# A nanobody against a Mor transcription activator domain-containing protein

The target is a Mor transcription activator domain-containing protein from Alphaproteobacteria, or possibly one domain of it.

Target sequence: MTLPRPIGAIARFAQIIGPEAAFRLAEAHGGTRVYVPHKAAGSDLAKIIGDDAAALMTTEWQGVQVKIPVAREWRCVTYRSRGDTYDDIALRLGCDISTVHKILRAQQMTHVQLDFFPADLRP

Starting nanobody: QVQLVESGGALVQPGGSLRLSCAASGFTISFALVRWYRQAPGKEREWVAGMFVFKGRTSYEDSVKGRFTISRDDARNTVYLQMNSLKPEDTAVYYCNVSDLRNYWGQGTQVTVSS

Structure prediction before any mutation:
Amino acid sequence: MTLPRPIGAIARFAQIIGPEAAFRLAEAHGGTRVYVPHKAAGSDLAKIIGDDAAALMTTEWQGVQVKIPVAREWRCVTYRSRGDTYDDIALRLGCDISTVHKILRAQQMTHVQLDFFPADLRP
Amino acid sequence: QVQLVESGGALVQPGGSLRLSCAASGFTISFALVRWYRQAPGKEREWVAGMFVFKGRTSYEDSVKGRFTISRDDARNTVYLQMNSLKPEDTAVYYCNVSDLRNYWGQGTQVTVSS
């Protein structure tokens, strides 16, 4: 199970640095500004998204503070597709479970798709 | 090669304390949701506690709140469950689950609370 197609402002980041790196960036820094260093290697940014993705960010935005999208909708759908419960998603996002319900309902109605079988986690 | 190992289970008297460890190798747990489950003989497995490791956010099942605490050691790629004020009803095999791109389960560690 790979990442769903990015939605919203995070999609540009995913196009530039790859979807996996963009997802990590949103998990780490969503809703904040990140200084993009002139040198990617050994940077705090590289520790989060990897050397290759960090280098791509420096090519695009070196020396600039960049606002990182929260990407709440994309993250919510992604966590759900991995089989997380609504409570798990709320814990990952740091929001009320009611917010998770609203997002998942809106995204399912927007896409007009069949219910996924949520994977229950079992030993 | 990916491995997830629980340790720290033991026999302890009521009111005692134990610290369980969930150590991961072959992958980083930095962006994972780490969950603790337990299963007593003849009962269904139940969720106990969880942590989104990167942000340190935690959640606990009501019966363990105030007694159990999840913590992490990023350098050791390990999550702990500190269990205080243990009761006989806490007796179970405790399982660590790590959820990121994939789900990994440990083998379990036995906790027995008995006089």

The site is mostly helical and rich in charge. At the outset, binder F31 lies against target R24, E27 and A28, and binder L33 against target D88, L91 and R92. Salt bridges join binder R35 to target D88, and binder D100 to target R24 and R82. CDR2 reaches target A28 and the stretch from L91 to G94.

All structures and binding changes here come from computation, not experiment. Each candidate is built on and compared with the reference, the best design so far.

## F54A + S99K

F54A in CDR2 and S99K in CDR3 are together predicted to be advantageous. Binder A54 gives up the phenylalanine's contact with target A28 and only grazes E27. Binder K99 loses one of serine's hydrogen bonds to target R92 but keeps the backbone one, adding a salt bridge to target D84 and a hydrogen bond to the backbone of R82. Binder D100 loses its backbone bond to R82.

The new charge pair is a plausible source of the gain, though neither replacement is tested alone. Both enter the reference.

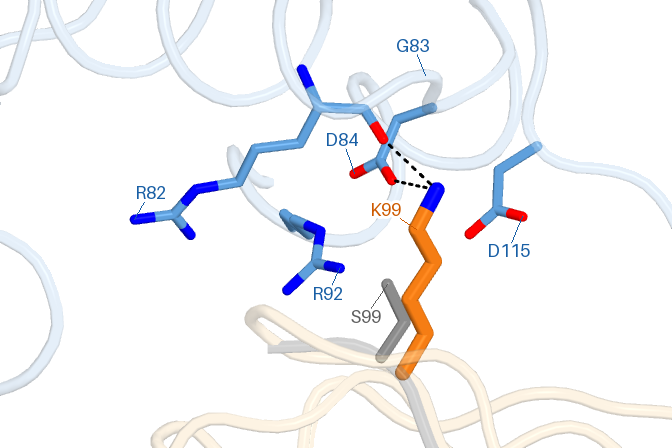
S99K, with the old side chain in gray, the new in orange, and target residues including R82, D84 and R92 in blue. Here and below, any dashes link polar atoms that lie close in one sampled model; the text follows the consensus of the predictions, so the two can differ.

## T58W

In CDR2, T58W is expected to hurt. Threonine and tryptophan alike only brush target L91, so the large ring adds no packing. The contacts do not explain the loss, and T58 stays.

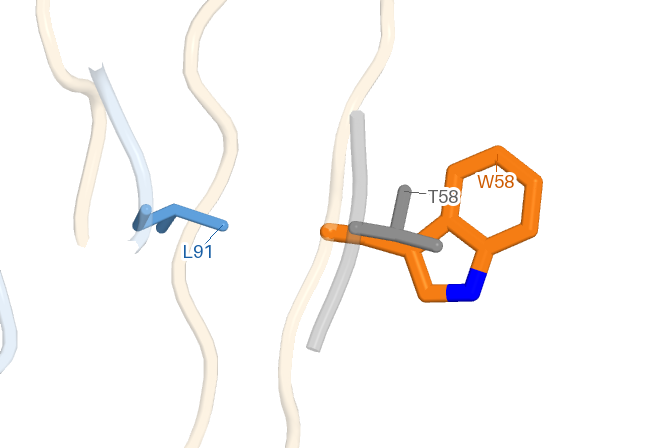
T58W beside target L91.

## G50E + R57P

The CDR2 pair G50E + R57P is predicted to be severely damaging. In the reference, binder G50 grazes target L91, while binder R57 hydrogen bonds to the backbone of target L91 and R92 and rests on L91 and G94. The candidate cannot be placed reliably on the target. Proline cannot donate those bonds, and glutamate brings bulk and charge where there was no side chain, so either could be responsible. Both are dropped.

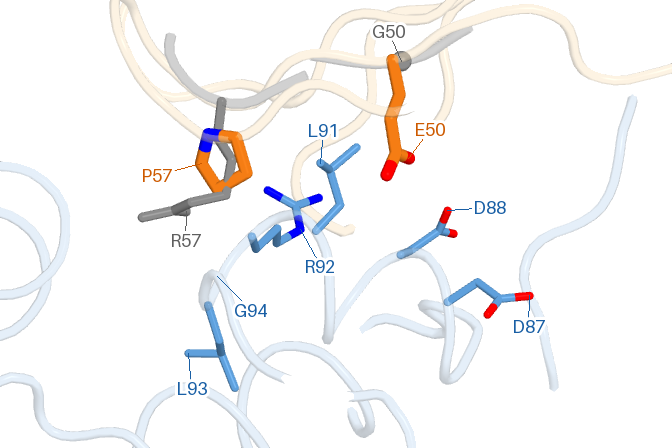
G50E + R57P laid onto the reference pose, near target D88, L91, R92 and G94.

## R57L + D100G

Combining R57L with D100G in CDR3 is expected to hurt badly. Binder L57 loses arginine's hydrogen bonds and only skims target L91 through G94. Binder G100 forfeits the salt bridges to target R24 and R82. Binder K99 also loses its bond to target R82, and binder K55 shifts from the backbone of target A28 to G30. Stripping polar contacts from two loops probably explains the result, and the reference stands.

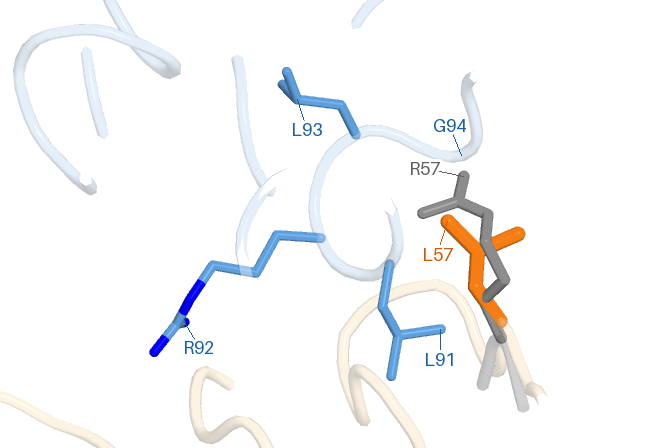
R57L with target L91, R92, L93 and G94.

## F31Y + G50Y

F31Y in CDR1 together with G50Y is predicted to be very damaging. No dependable bound arrangement emerges. The added hydroxyl might disturb the fit of binder F31 against target R24, E27 and A28, or a ring at binder position 50 might find no room near target L91. The effects cannot be separated, and neither replacement is kept.

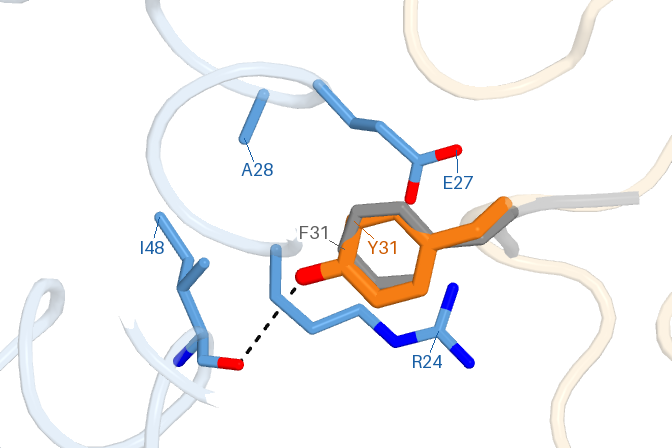
F31Y with target R24, E27, A28 and I48.

## L33M + N103Y

L33M in CDR1 with N103Y in CDR3 is expected to hurt greatly. In the reference, binder L33 sits against target D88 and L91, and binder N103 has no lasting contact. The candidate's position on the target is uncertain, so contacts offer no explanation. Flexible methionine may fit less well, or tyrosine may alter CDR3. The pair is discarded.

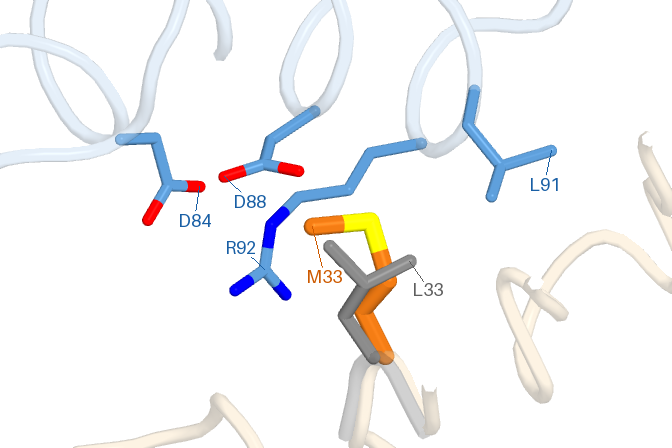
L33M laid onto the reference pose, with target D84, D88, L91 and R92.

## R57F

On its own, R57F is predicted to be advantageous. The binder trades arginine's hydrogen bonds to the target backbone for a ring lying on target L93 and G94. Glycine leaves its backbone exposed, which may suit a flat aromatic face.

The neighbors adjust too. Binder F31 gains a backbone hydrogen bond to target R92, and binder K55 moves its bond from target A28 to G30. Binder S59 loses its packing against target L91, and binder K99 its bond to target R82. F57 joins the reference.

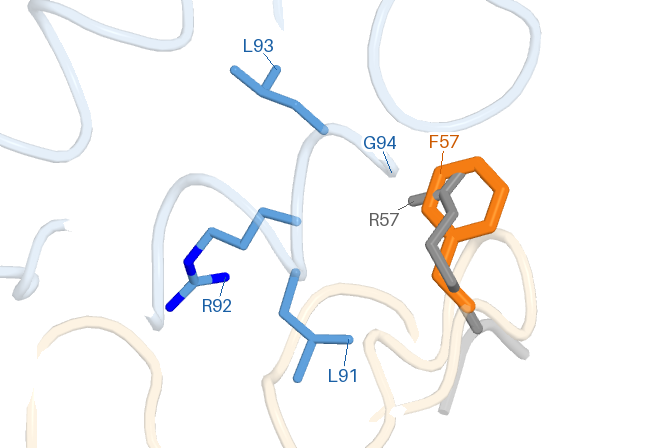
R57F with target L91, R92, L93 and G94.

## F57E

The replacement F57E is predicted to be highly damaging. Binder E57 still meets target G94 but loses L93, and binder F52 comes away from target L91. A carboxylate is costly to remove from water, and here it apparently finds no partner in return. F57 remains.

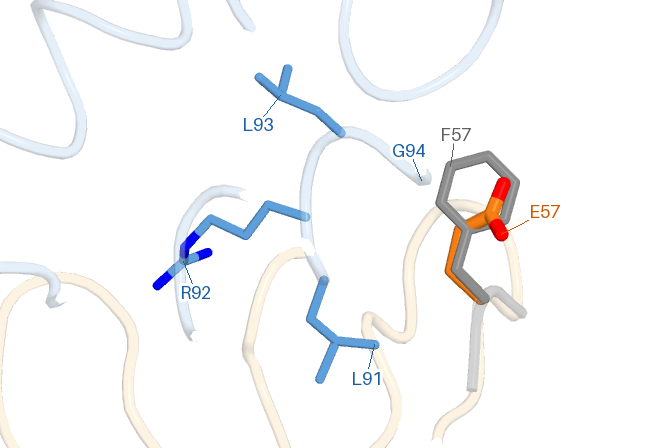
F57E beside target L91 through G94.

## F57L

F57L is expected to hurt. Leucine makes only glancing contact with target L91 through G94, although binder K99 gains packing against target D84. Hydrophobicity alone seems insufficient: a branched side chain may not cover this surface as the phenyl ring does. The reference is unchanged.

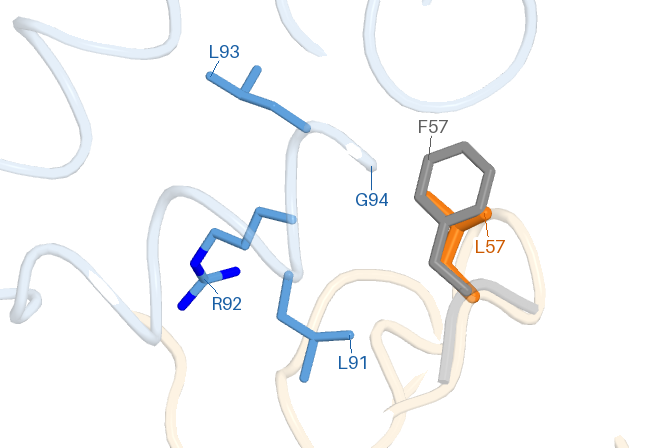
F57L beside target L91 through G94.

## G50T + T58V

Together, G50T + T58V are predicted to be damaging. Both binder positions lose their light touch on target L91, and binder L33 stops packing there. Binder F57 shifts from target L93 to L91, and binder K55 loses its bond to target G30, while binder K99 regains one to target R82. Since neither new side chain holds the target, the harm may come indirectly, through a shifted fit. Neither is retained.

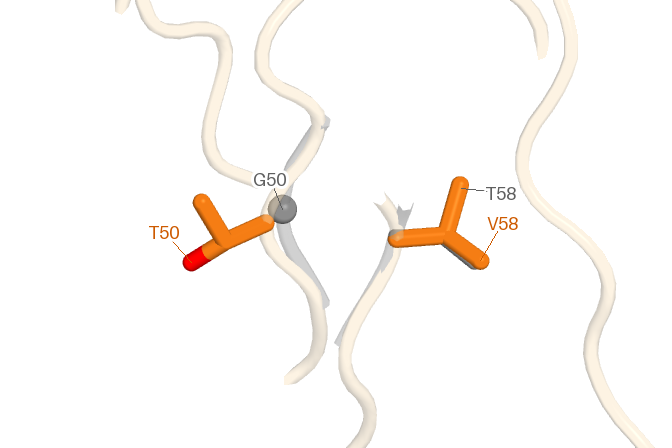
G50T + T58V, with the old binder laid onto the new pose and no target residue near enough to draw.

## L33I

L33I is predicted to be tolerated, with no clear gain or loss. Isoleucine meets the same target residues as leucine, D88, L91 and R92, consistent with their similar size and chemistry. Binder K99 exchanges its salt bridge to target D84 for packing against D88. The reference keeps L33.

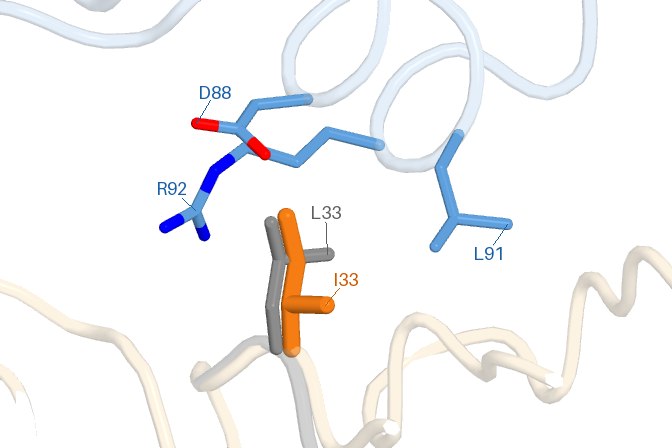
L33I with target D88, L91 and R92.

## T58S

The prediction for T58S is neutral: it is tolerated. Serine grazes target L91 as threonine does, though binder F52 loses its packing there. Set beside T58W, this suggests that a small polar side chain suits the position and that the methyl group is dispensable. T58 stays.

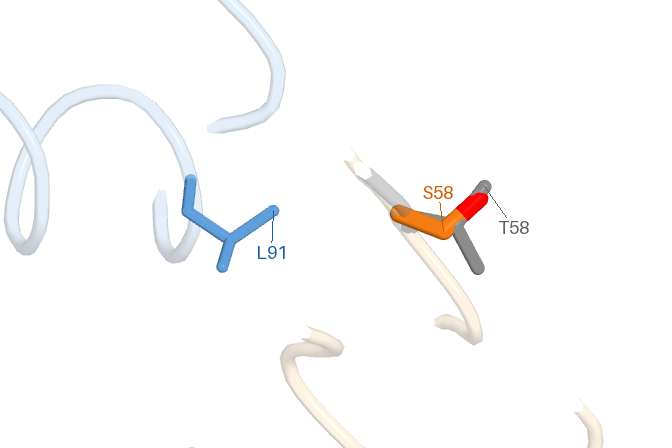
T58S beside target L91.

## S30F + K55R

S30F in CDR1 with K55R in CDR2 is expected to help. Binder S30 has no stable partner, whereas F30 reaches target I48 and adds a hydrophobic contact. Binder R55 keeps lysine's hydrogen bond to the backbone of target G30 and also rests against A28.

There are possible costs. R55 lies near the like charge of target R75, binder F31 leaves target A28, and binder F52 leaves target L91. The new packing seems to outweigh these, although the credit cannot be divided between the replacements. Both are carried forward.

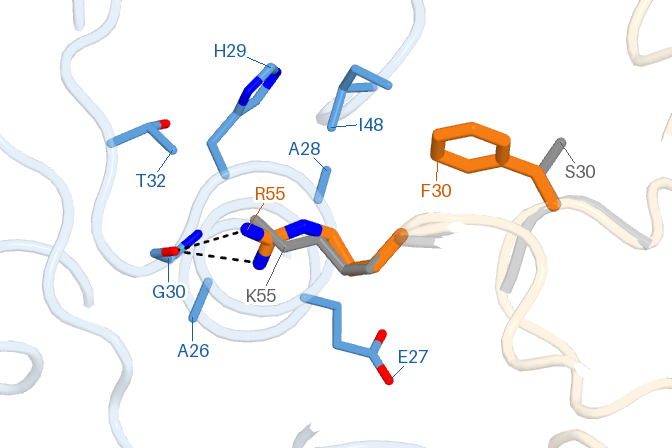
S30F + K55R with target residues including A28, G30 and I48.

## F57W + S59H

In CDR2, F57W + S59H is predicted to be damaging. Binder W57 keeps target L93 and G94 and adds R92. Binder H59 packs against target L91, which serine only brushes, and binder F52 returns there too. These contacts do not account for the loss, a reminder that touching more of the target need not improve a design. The reference stands.

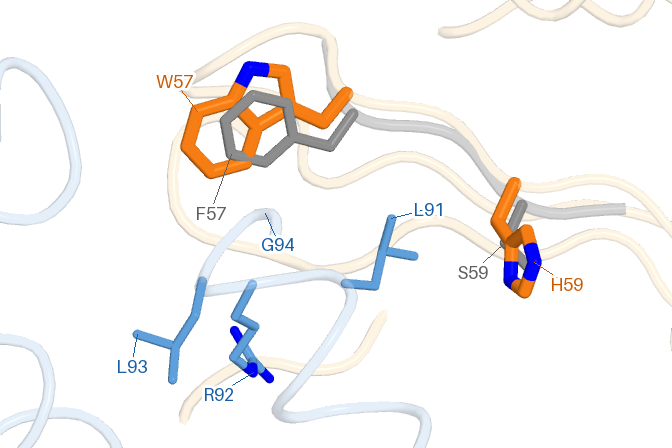
F57W + S59H with target L91, R92, L93 and G94.

## L33H + K99A

L33H + K99A is expected to hurt severely, and no trustworthy complex is obtained. In the reference, binder L33 lies against target D88, L91 and R92, and binder K99 forms salt bridges with target D84 and D88. Histidine makes the first position more polar, and alanine removes the charge from the second. Either could undermine the region around D88, and both are rejected.

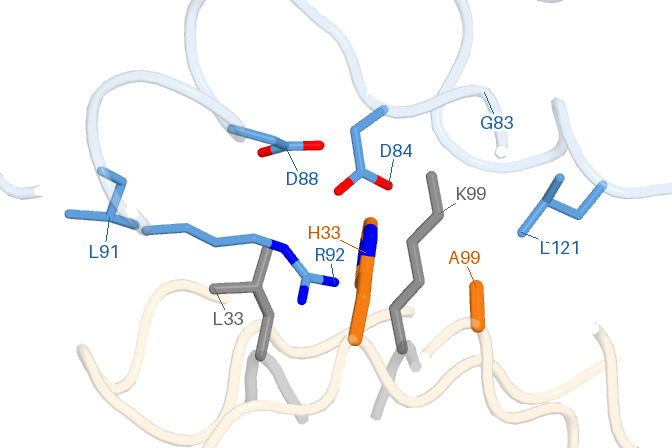
L33H + K99A with target residues including D84, D88, L91 and R92.

## T28S + L33I

The CDR1 pair T28S + L33I is predicted to be tolerated, leaving binding about level. Binder position 28 has no persistent contact with either side chain. Binder I33 again preserves leucine's contacts, and binder K99 again swaps its salt bridge to target D84 for packing against D88. Neither replacement is adopted.

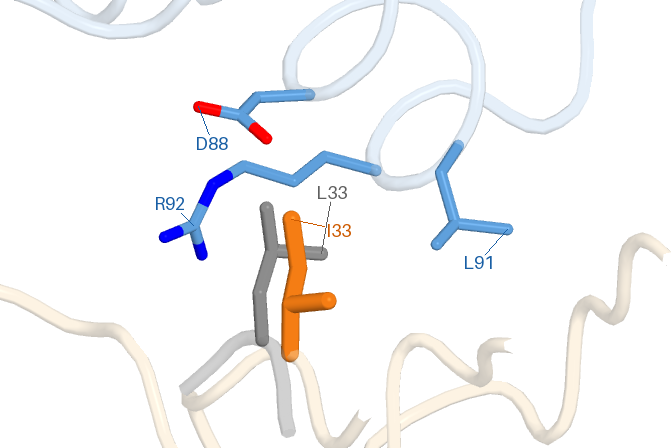
L33I beside target D88, L91 and R92.

## The final design: S30F + F54A + K55R + R57F + S99K

The best design carries these five replacements. It is predicted to be far better than the starting nanobody, and its interface is modelled with confidence.

Final sequence: QVQLVESGGALVQPGGSLRLSCAASGFTIFFALVRWYRQAPGKEREWVAGMFVARGFTSYEDSVKGRFTISRDDARNTVYLQMNSLKPEDTAVYYCNVKDLRNYWGQGTQVTVSS

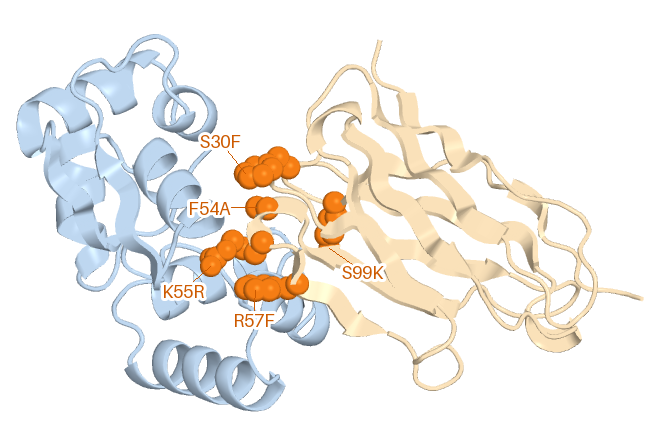
The whole final complex, with the target pale blue, the binder pale orange, and side chains that differ from the start as orange spheres.

## What this target wants from a binder

The predictions favor complementary charges. Positive side chains at binder positions 35 and 99 meet target D88, with K99 also reaching D84, while an acid at binder position 100 pairs with target R24 and R82.

They also favor well-fitted packing around those charges. The clearest case is phenylalanine at binder position 57, over target L93 and G94. Leucine or isoleucine serves at binder position 33. Binder F31 covers target R24 and E27, binder F52 covers target E27 and R92, and binder L101 meets target M1 and R82. Binder F30 and R55, favored as a pair, reach target I48 and the A28 to G30 stretch respectively.

The predictions argue against glutamate or leucine in place of binder F57, and against tryptophan at position 58, where threonine or serine suffices. Evidence from paired replacements is less certain, but it favors keeping glycine at binder position 50, preserving the charges at 99 and 100, and avoiding extra bulk at 57 and 59 together.